The target was the lipid/polyisoprenoid-binding YceI-like domain-containing protein from Dyadobacter.

Target sequence: MKTIASIFRIKQCYTLAIAAGLLFSCTDHQVTRSEFALDSSSTAEWKGYLKTGFFNEGAIAVQSESFTVEGNQVKSGSFVIPVSSIVNFNQPTEELRHALVHHLQSPDFFNMVLHPEVKFDLTSVESFTGSGEGIIAGANYKVHGNLTILGNAHPFSFPAKIEVNGDVFKLEAFAPFDRTIWGMNYATEPGLPDEGSIKPVVDVHLKISGHRK

Starting minibinder: MKEEEKKKLQIEMLEKAKEYFEKNPEYLENLDLIEVGDTFYFEDKNGNKYVFKITNTDIYGDELSFEAFVYEIKDDEETFLFPLFMELKKEEK

The predicted pose of the binder on its target:
Amino acid sequence: MKTIASIFRIKQCYTLAIAAGLLFSCTDHQVTRSEFALDSSSTAEWKGYLKTGFFNEGAIAVQSESFTVEGNQVKSGSFVIPVSSIVNFNQPTEELRHALVHHLQSPDFFNMVLHPEVKFDLTSVESFTGSGEGIIAGANYKVHGNLTILGNAHPFSFPAKIEVNGDVFKLEAFAPFDRTIWGMNYATEPGLPDEGSIKPVVDVHLKISGHRK
Amino acid sequence: MKEEEKKKLQIEMLEKAKEYFEKNPEYLENLDLIEVGDTFYFEDKNGNKYVFKITNTDIYGDELSFEAFVYEIKDDEETFLFPLFMELKKEEK
Repeated sequence: MKTIASIFRIKQCYTLAIAAGLLFSCTDHQVTRSEFALDSSSTAEWKGYLKTGFFNEGAIAVQSESFTVEGNQVKSGSFVIPVSSIVNFNQPTEELRHALVHHLQSPDFFNMVLHPEVKFDLTSVESFTGSGEGIIAGANYKVHGNLTILGNAHPFSFPAKIEVNGDVFKLEAFAPFDRTIWGMNYATEPGLPDEGSIKPVVDVHLKISGHRK
Repeated sequence: MKEEEKKKLQIEMLEKAKEYFEKNPEYLENLDLIEVGDTFYFEDKNGNKYVFKITNTDIYGDELSFEAFVYEIKDDEETFLFPLFMELKKEEK
């Protein structure tokens, strides 16, 4: 069995070579990297509008069995958004809600038979200090990734409030998207009457929680 | 229109549509009779008049899903209320 005592003496630091003036403790420790999973309650709440102001709203599940957190930052992750999980909130009966959801899963929108999952693949997270309309209160990071809808991947980014407290991860964000960028063009033709026109931008409110594995 | 009033009207319009198809069972016997561009007229017991204009249909097996634009008719003018999404199941007689 080899001793490691001599290794520690070498590490005893005159890390004064960090002479650029950001020297702190020579006893700095590794930033802990750990895996988290999203809780099943994690959702994206969506809201879509006709040009008349009539709207529909609901939710869709956001899932990840493993994503990596280092300190307070998400470092990597892939997130799955099953089209089968879409629900509507504001139609007044189960029958009306079911009919709307079926249409949203059709080739006019998500085309679930061919594209059962929306995906978000994280690319980076950076510090953020903005505020104002359309930015979640307490936003502290900007999340970047690739959002895949209808099999079409495009860059997608949003300011988010991210908190990591012990074993608990939370993220809240407003993340509106223009569905036509992904080729979801139903009821967007120029010249349609207002009651037959669905706005390209879908409002999204991310309500995400998870736990350390 | 207030959200509560809209919900009550959506429920009423769904019920009116069901009553129409119950009284006109040929549409339930052959779902192909309902096509985009079709219009359906009815009135309630208070004399209020409505029109449903079919804007989208999809037949899968023995079910039809459709979207109709619902209008109220007052003084010969149509006022758009909302889209109505319905599903009908084929019935054999």

However plausible they look, all structures and binding effects described here were computed, not measured.

## Mutant 1

Changing binder Phe69 to Asn and Glu87 to Phe, on the fourth and fifth strands, left predicted binding about the same. Neither the starting design nor this mutant could be placed reliably on the target, so there were no contacts to compare. The start remained the working design.

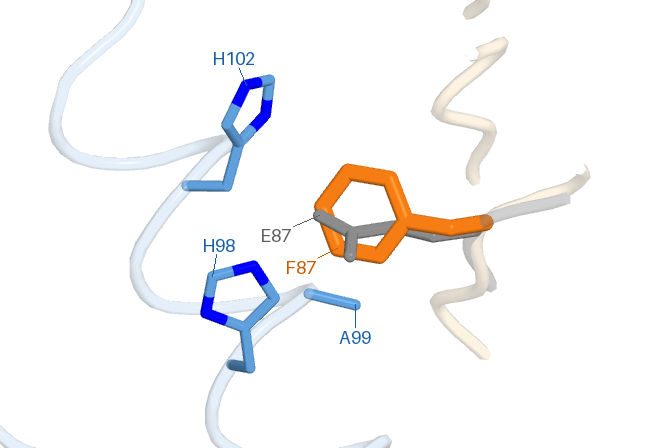
Glu87 to Phe, with the old side chain in gray, the new one in orange, and target His98, Ala99 and His102 in blue. In every panel, a dashed line is a polar contact in that particular model; only those that persist from model to model count as bonds in the text.

## Mutant 2

Lys18 to His in the binder's first helix, with Phe80 to Tyr on the fifth strand, was predicted to impair binding. The binder's placement stayed uncertain, so no contact could explain the decline.

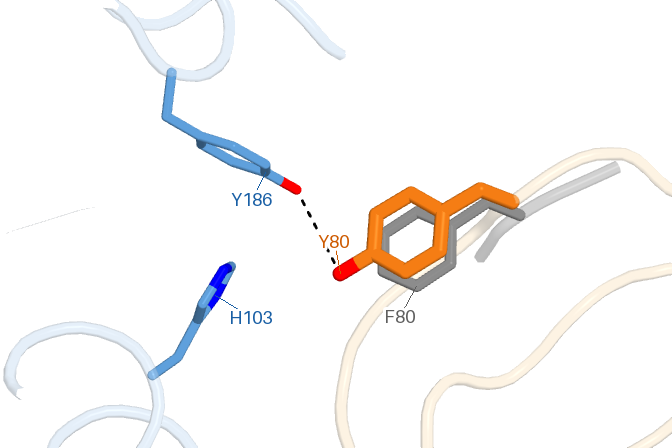
Phe80 to Tyr with target His103 and Tyr186, the old binder overlaid on the new pose.

## Mutant 3

With Gln10 to Trp in the first helix and Pro83 to Met on the fifth strand, predicted binding was weaker. Both mutations added hydrophobic bulk, but no dependable binding mode emerged, and both were dropped.

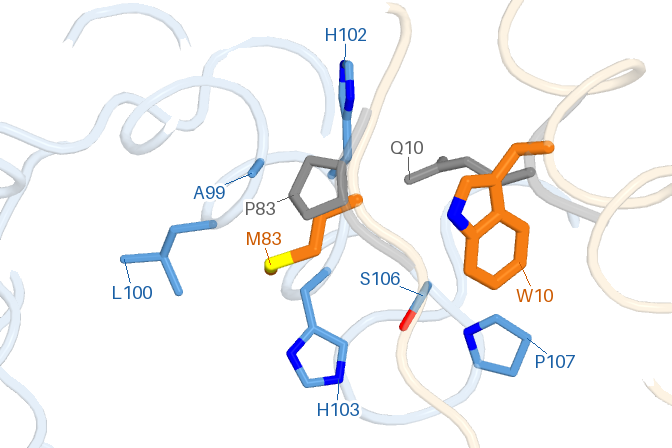
Gln10 to Trp and Pro83 to Met with target Ala99, Leu100, His102 and His103, the old binder overlaid on the new pose.

## Mutant 4

Lys7 to Leu and Ile11 to Met, both in the first helix, weakened predicted binding. The helix lost a positive charge, though the modelled complex was too uncertain to say whether that mattered.

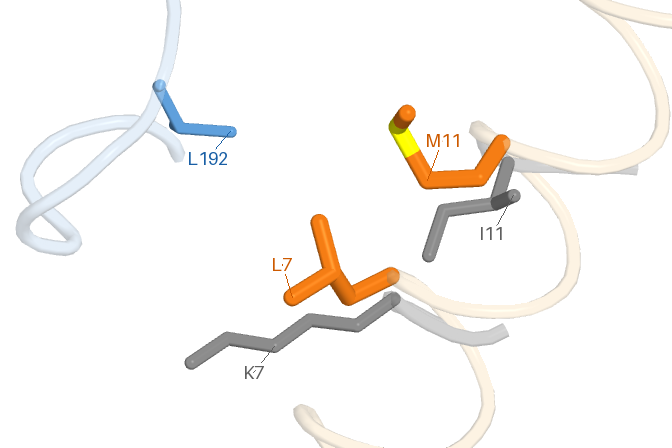
Lys7 to Leu and Ile11 to Met with target Leu192, the old binder overlaid on the new pose.

## Mutant 5

Pairing Gln10 to Ala with Glu87 to Phe was predicted to impair binding. Again there was no trustworthy interface to interpret, and the starting sequence stayed in place.

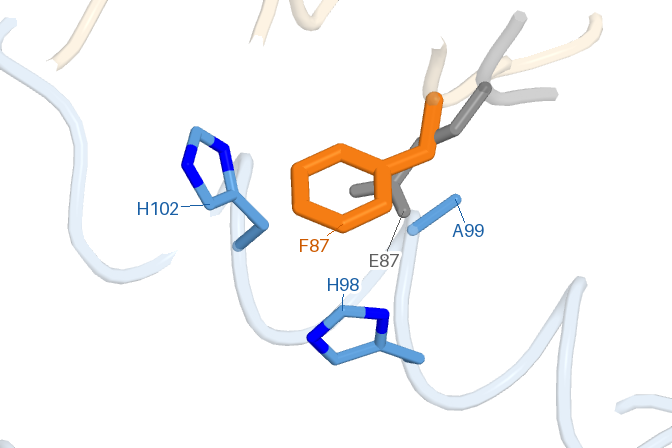
Glu87 to Phe with target His98, Ala99 and His102.

## Mutant 6

Leu14 to His in the first helix and Phe69 to Leu on the fourth strand were predicted to improve binding greatly. The binder now took up a well-defined position, with His14 against Glu95 and Leu96 of a target helix, and Leu69 against target Glu195.

Histidine may suit that mixed acidic and hydrophobic patch because its ring is both flat and polar, while leucine may fit more easily than phenylalanine at 69. Neither mutation could be credited alone, and both entered the working design.

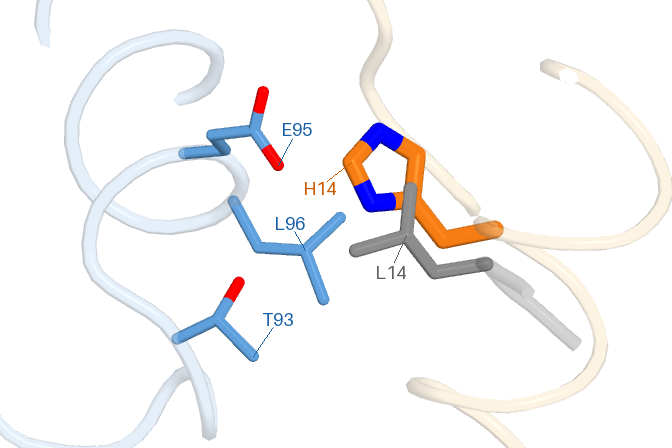
Leu14 to His with target Thr93, Glu95 and Leu96.

## Mutant 7

His14 to Val, together with Asn56 to Arg in a binder loop, gave weaker predicted binding. Val14 still met target Leu96 but no longer reached Glu95. Binder Asn56 had hydrogen-bonded to target His103 and Asp108 while resting against Tyr186. Arginine kept the His103 bond and the Tyr186 contact but lost the Asp108 bond. Binder Ser65 also lost its hydrogen bond to target His102. Any of these losses could have contributed, and the mutant was discarded.

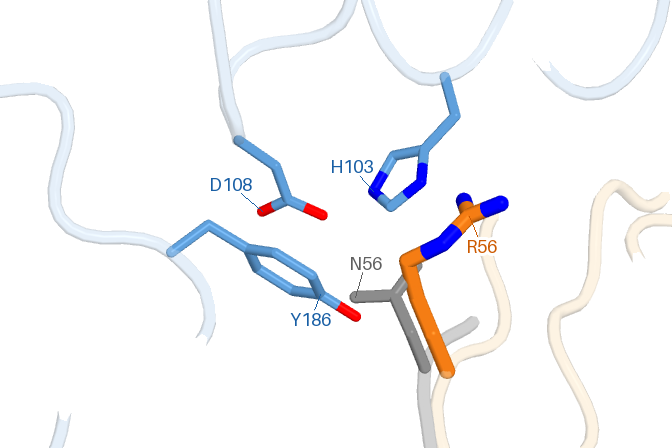
Asn56 to Arg with target His103, Asp108 and Tyr186.

## Mutant 8

Predicted binding was stronger after Gln10 to Met in the first helix and Tyr60 to Glu on the third strand. Met10 gave up glutamine's hydrogen bond to target Gln91 but stayed against Pro92, whose nonpolar ring plausibly suits methionine. Where Tyr60 had simply leaned on target His102, Glu60 hydrogen-bonded to it. Binder Asn56 also gained a hydrogen bond to target Tyr186. The contributions could not be separated, and both mutations were carried forward.

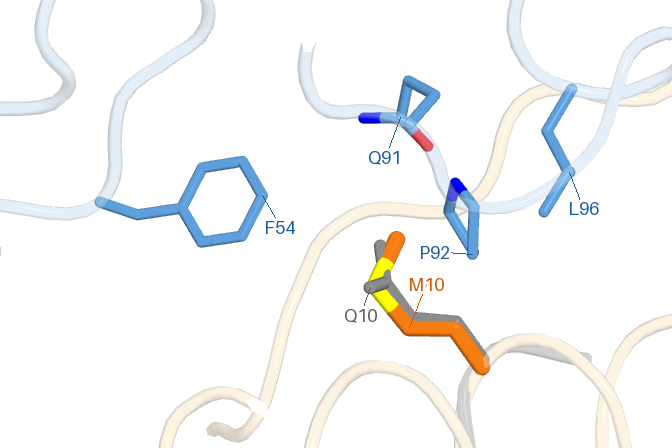
Gln10 to Met with target Phe54, Gln91, Pro92 and Leu96.

## Mutant 9

Asn56 to Thr and Glu87 to Phe were predicted to impair binding severely. Thr56 still touched target Tyr186 but lacked asparagine's hydrogen bonds to it and to Asp108. Glu87 had hydrogen-bonded to target His98 and His102 and touched Ala99. Phenylalanine lay against the same residues without those bonds, which suggests that covering the histidines was no substitute for giving them a polar partner. The bond from binder Ser65 to target His102 also disappeared. Neither mutation was kept.

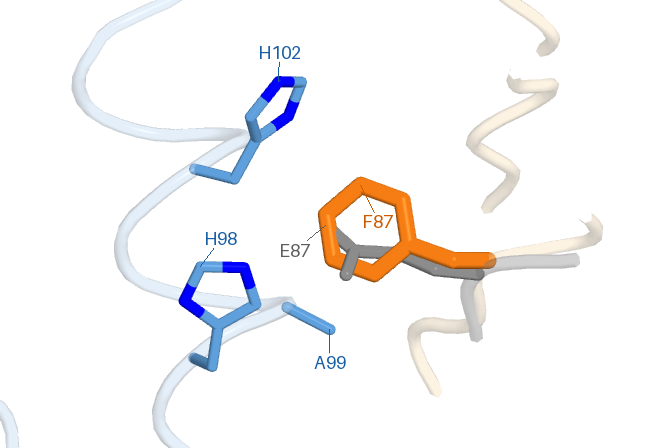
Glu87 to Phe with target His98, Ala99 and His102.

## Mutant 10

Combining Asn56 to Arg with Pro83 to Tyr made predicted binding much weaker. Arg56 traded hydrogen bonds to target Asp108 and Tyr186 for a salt bridge with Asp108 and a hydrogen bond to His103. Pro83 had sat against target Leu50 and Phe54, whereas tyrosine kept Leu50, lost Phe54 and hydrogen-bonded to the backbone of target Glu195.

These contacts did not readily explain so large a drop, although losing Phe54 or proline's rigidity may have mattered. The working design was unchanged.

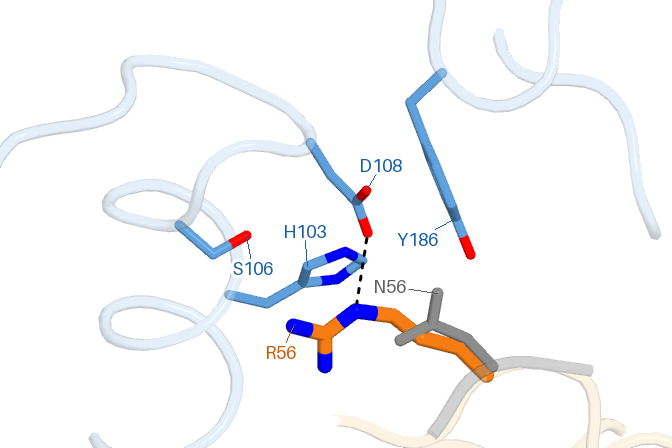
Asn56 to Arg with target His103, Ser106, Asp108 and Tyr186.

## Mutant 11

Lys6 to Gln in the first helix, with Phe80 to Leu, sharply reduced predicted binding. Position 6 only grazed target Phe54 with either side chain. Phe80, however, had spanned target Leu50, Thr52 and Glu195, and leucine kept just a faint contact with Glu195. Binder Tyr71 also came away from that glutamate. Losing the broad aromatic ring seemed the likelier cause, though it was not tested alone. Both mutations were dropped.

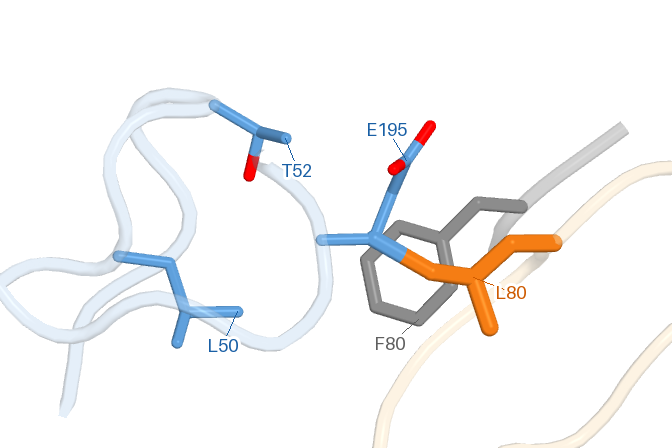
Phe80 to Leu with target Leu50, Thr52 and Glu195.

## Mutant 12

Asn56 to Val, plus Phe85 to Leu on the fifth strand, made little difference to predicted binding. Val56 lost the hydrogen bonds to target Asp108 and Tyr186 and merely brushed the latter. Leu85 kept phenylalanine's contact with target Ala99 but exchanged Leu100 for His103. Hydrogen bonds from binder Glu60 and Ser65 to target His102, and from binder Glu67 to target Tyr186, vanished too.

Either these bonds were worth less than they appeared, or the altered packing compensated. The working design stayed as it was.

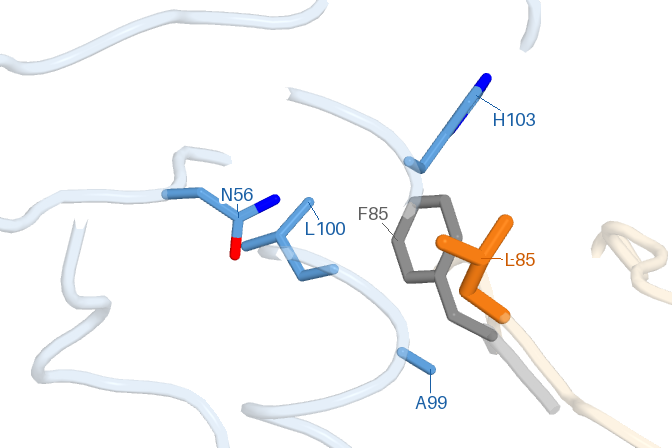
Phe85 to Leu with target Ala99, Leu100 and His103.

## Mutant 13

Glu60 to Arg and Leu69 to Met were predicted to impair binding. Arg60 lost glutamate's hydrogen bond to target His102 and hardly reached that residue, while Met69 contacted target Glu195 as leucine had. Since mutant 12 had tolerated losing that bond, the charge reversal or methionine's extra flexibility may have mattered more. Neither mutation was retained.

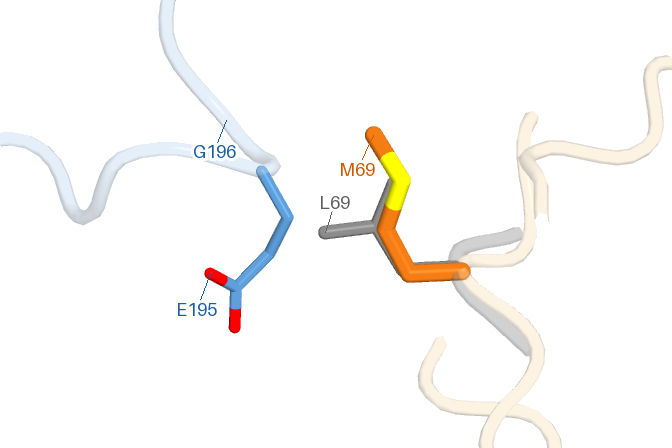
Leu69 to Met with target Glu195 and Gly196.

## Mutant 14

Predicted binding fell with His14 to Phe and Asn56 to Glu. Phe14 preserved histidine's contacts with target Glu95 and Leu96. Glu56 stayed against target Tyr186 but lost asparagine's hydrogen bonds and brought a negative charge close to target Asp108. Binder Glu60 and Ser65 also stopped bonding to target His102. Charge repulsion was a plausible cause, though the less polar ring at 14 could have contributed. The mutant was set aside.

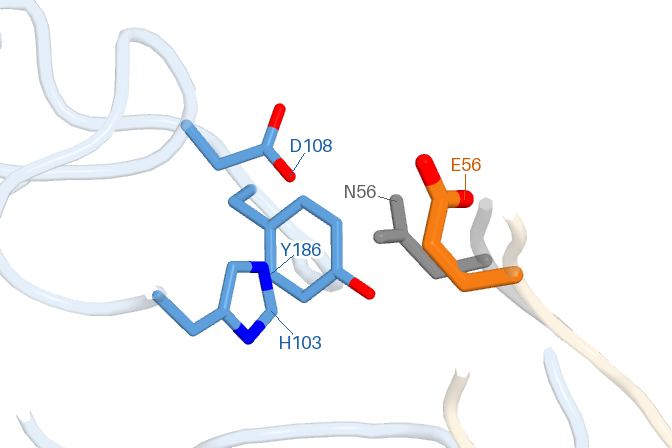
Asn56 to Glu with target His103, Asp108 and Tyr186.

## Mutant 15

Phe80 to Met and Glu87 to Ala left predicted binding far weaker, and the binder could no longer be placed reliably. The mutations removed both the ring that had covered target Leu50, Thr52 and Glu195 and the carboxylate that had engaged target His98 and His102. Alongside mutants 9 and 11, this suggested that the original side chains helped anchor the fifth strand. Both stayed in the working design.

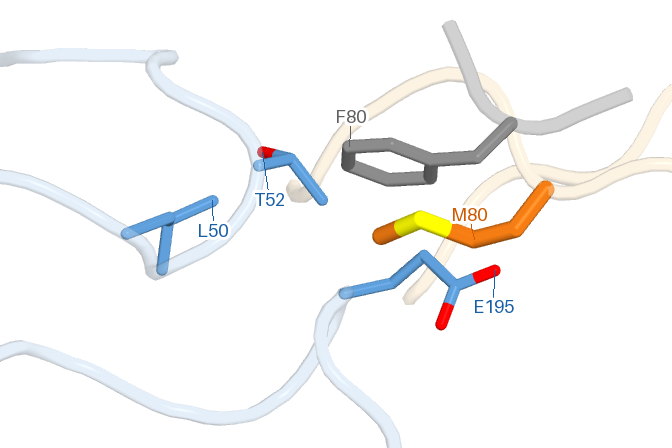
Phe80 to Met with target Leu50, Thr52 and Glu195.

## Mutant 16

Glu67 to Ile on the fourth strand and Leu84 to Ile on the fifth were predicted to improve binding. Position 67 exchanged a hydrogen bond to target Tyr186 for packing against target His103. Ile84 only skimmed target Leu96, which leucine had contacted more fully, and binder Ser65 lost its bond to target His102.

The contacts alone did not account for the gain. Isoleucine favors strands, and removing a charge at 67 may have made that surface easier to bury. Both mutations were kept.

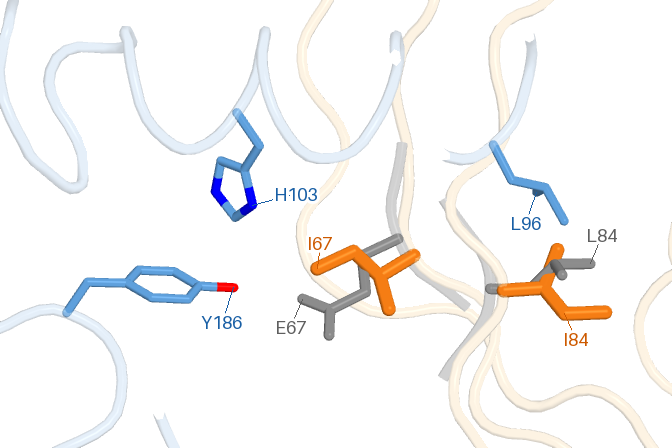
Glu67 to Ile and Leu84 to Ile with target Leu96, His103 and Tyr186.

## What the predictions favor

Mutant 16 was the best design overall, with a confidently modelled interface and far stronger predicted binding than the start. It carried Gln10 to Met, Leu14 to His, Tyr60 to Glu, Glu67 to Ile, Phe69 to Leu and Leu84 to Ile.

Final sequence: MKEEEKKKLMIEMHEKAKEYFEKNPEYLENLDLIEVGDTFYFEDKNGNKYVFKITNTDIEGDELSFIALVYEIKDDEETFLFPIFMELKKEEK

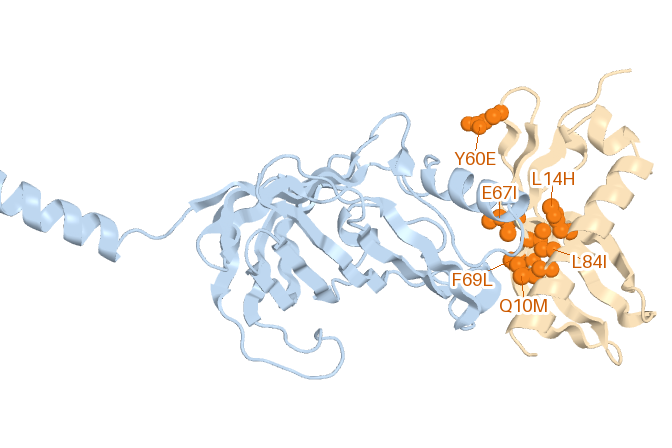
The whole final complex, with the target in pale blue, the binder in pale orange and side chains that differ from the start as orange spheres.

Because mutations came in pairs, preferences at single positions are inferences. In the binder's first helix, the predictions favor nonpolar surface from Lys7, Met10 and Ile11 around target Pro92. They also favor a polar ring at 14 against target Glu95 and Leu96, with binder Lys18 forming a salt bridge to that glutamate.

On the binder's strands, they favor aliphatic residues at 67 and 69, facing target His103 and Glu195 respectively, and Tyr71 hydrogen-bonding to the latter. Binder Phe80 covers target Leu50, Thr52 and Glu195; binder Phe82 and Pro83 meet target Phe54; and binder Phe85 rests on target Gln91, Ala99 and Leu100. The favored polar partners are Glu87, for target His98 and His102, and binder Asn56, for target His103, Asp108 and Tyr186, although Val56 was tolerated alongside Leu85.

The predictions argue against replacing the ring at 80 with leucine or methionine, removing the carboxylate at 87, putting larger residues at 83, reversing the charge at 60, or placing a long side chain of either charge at 56.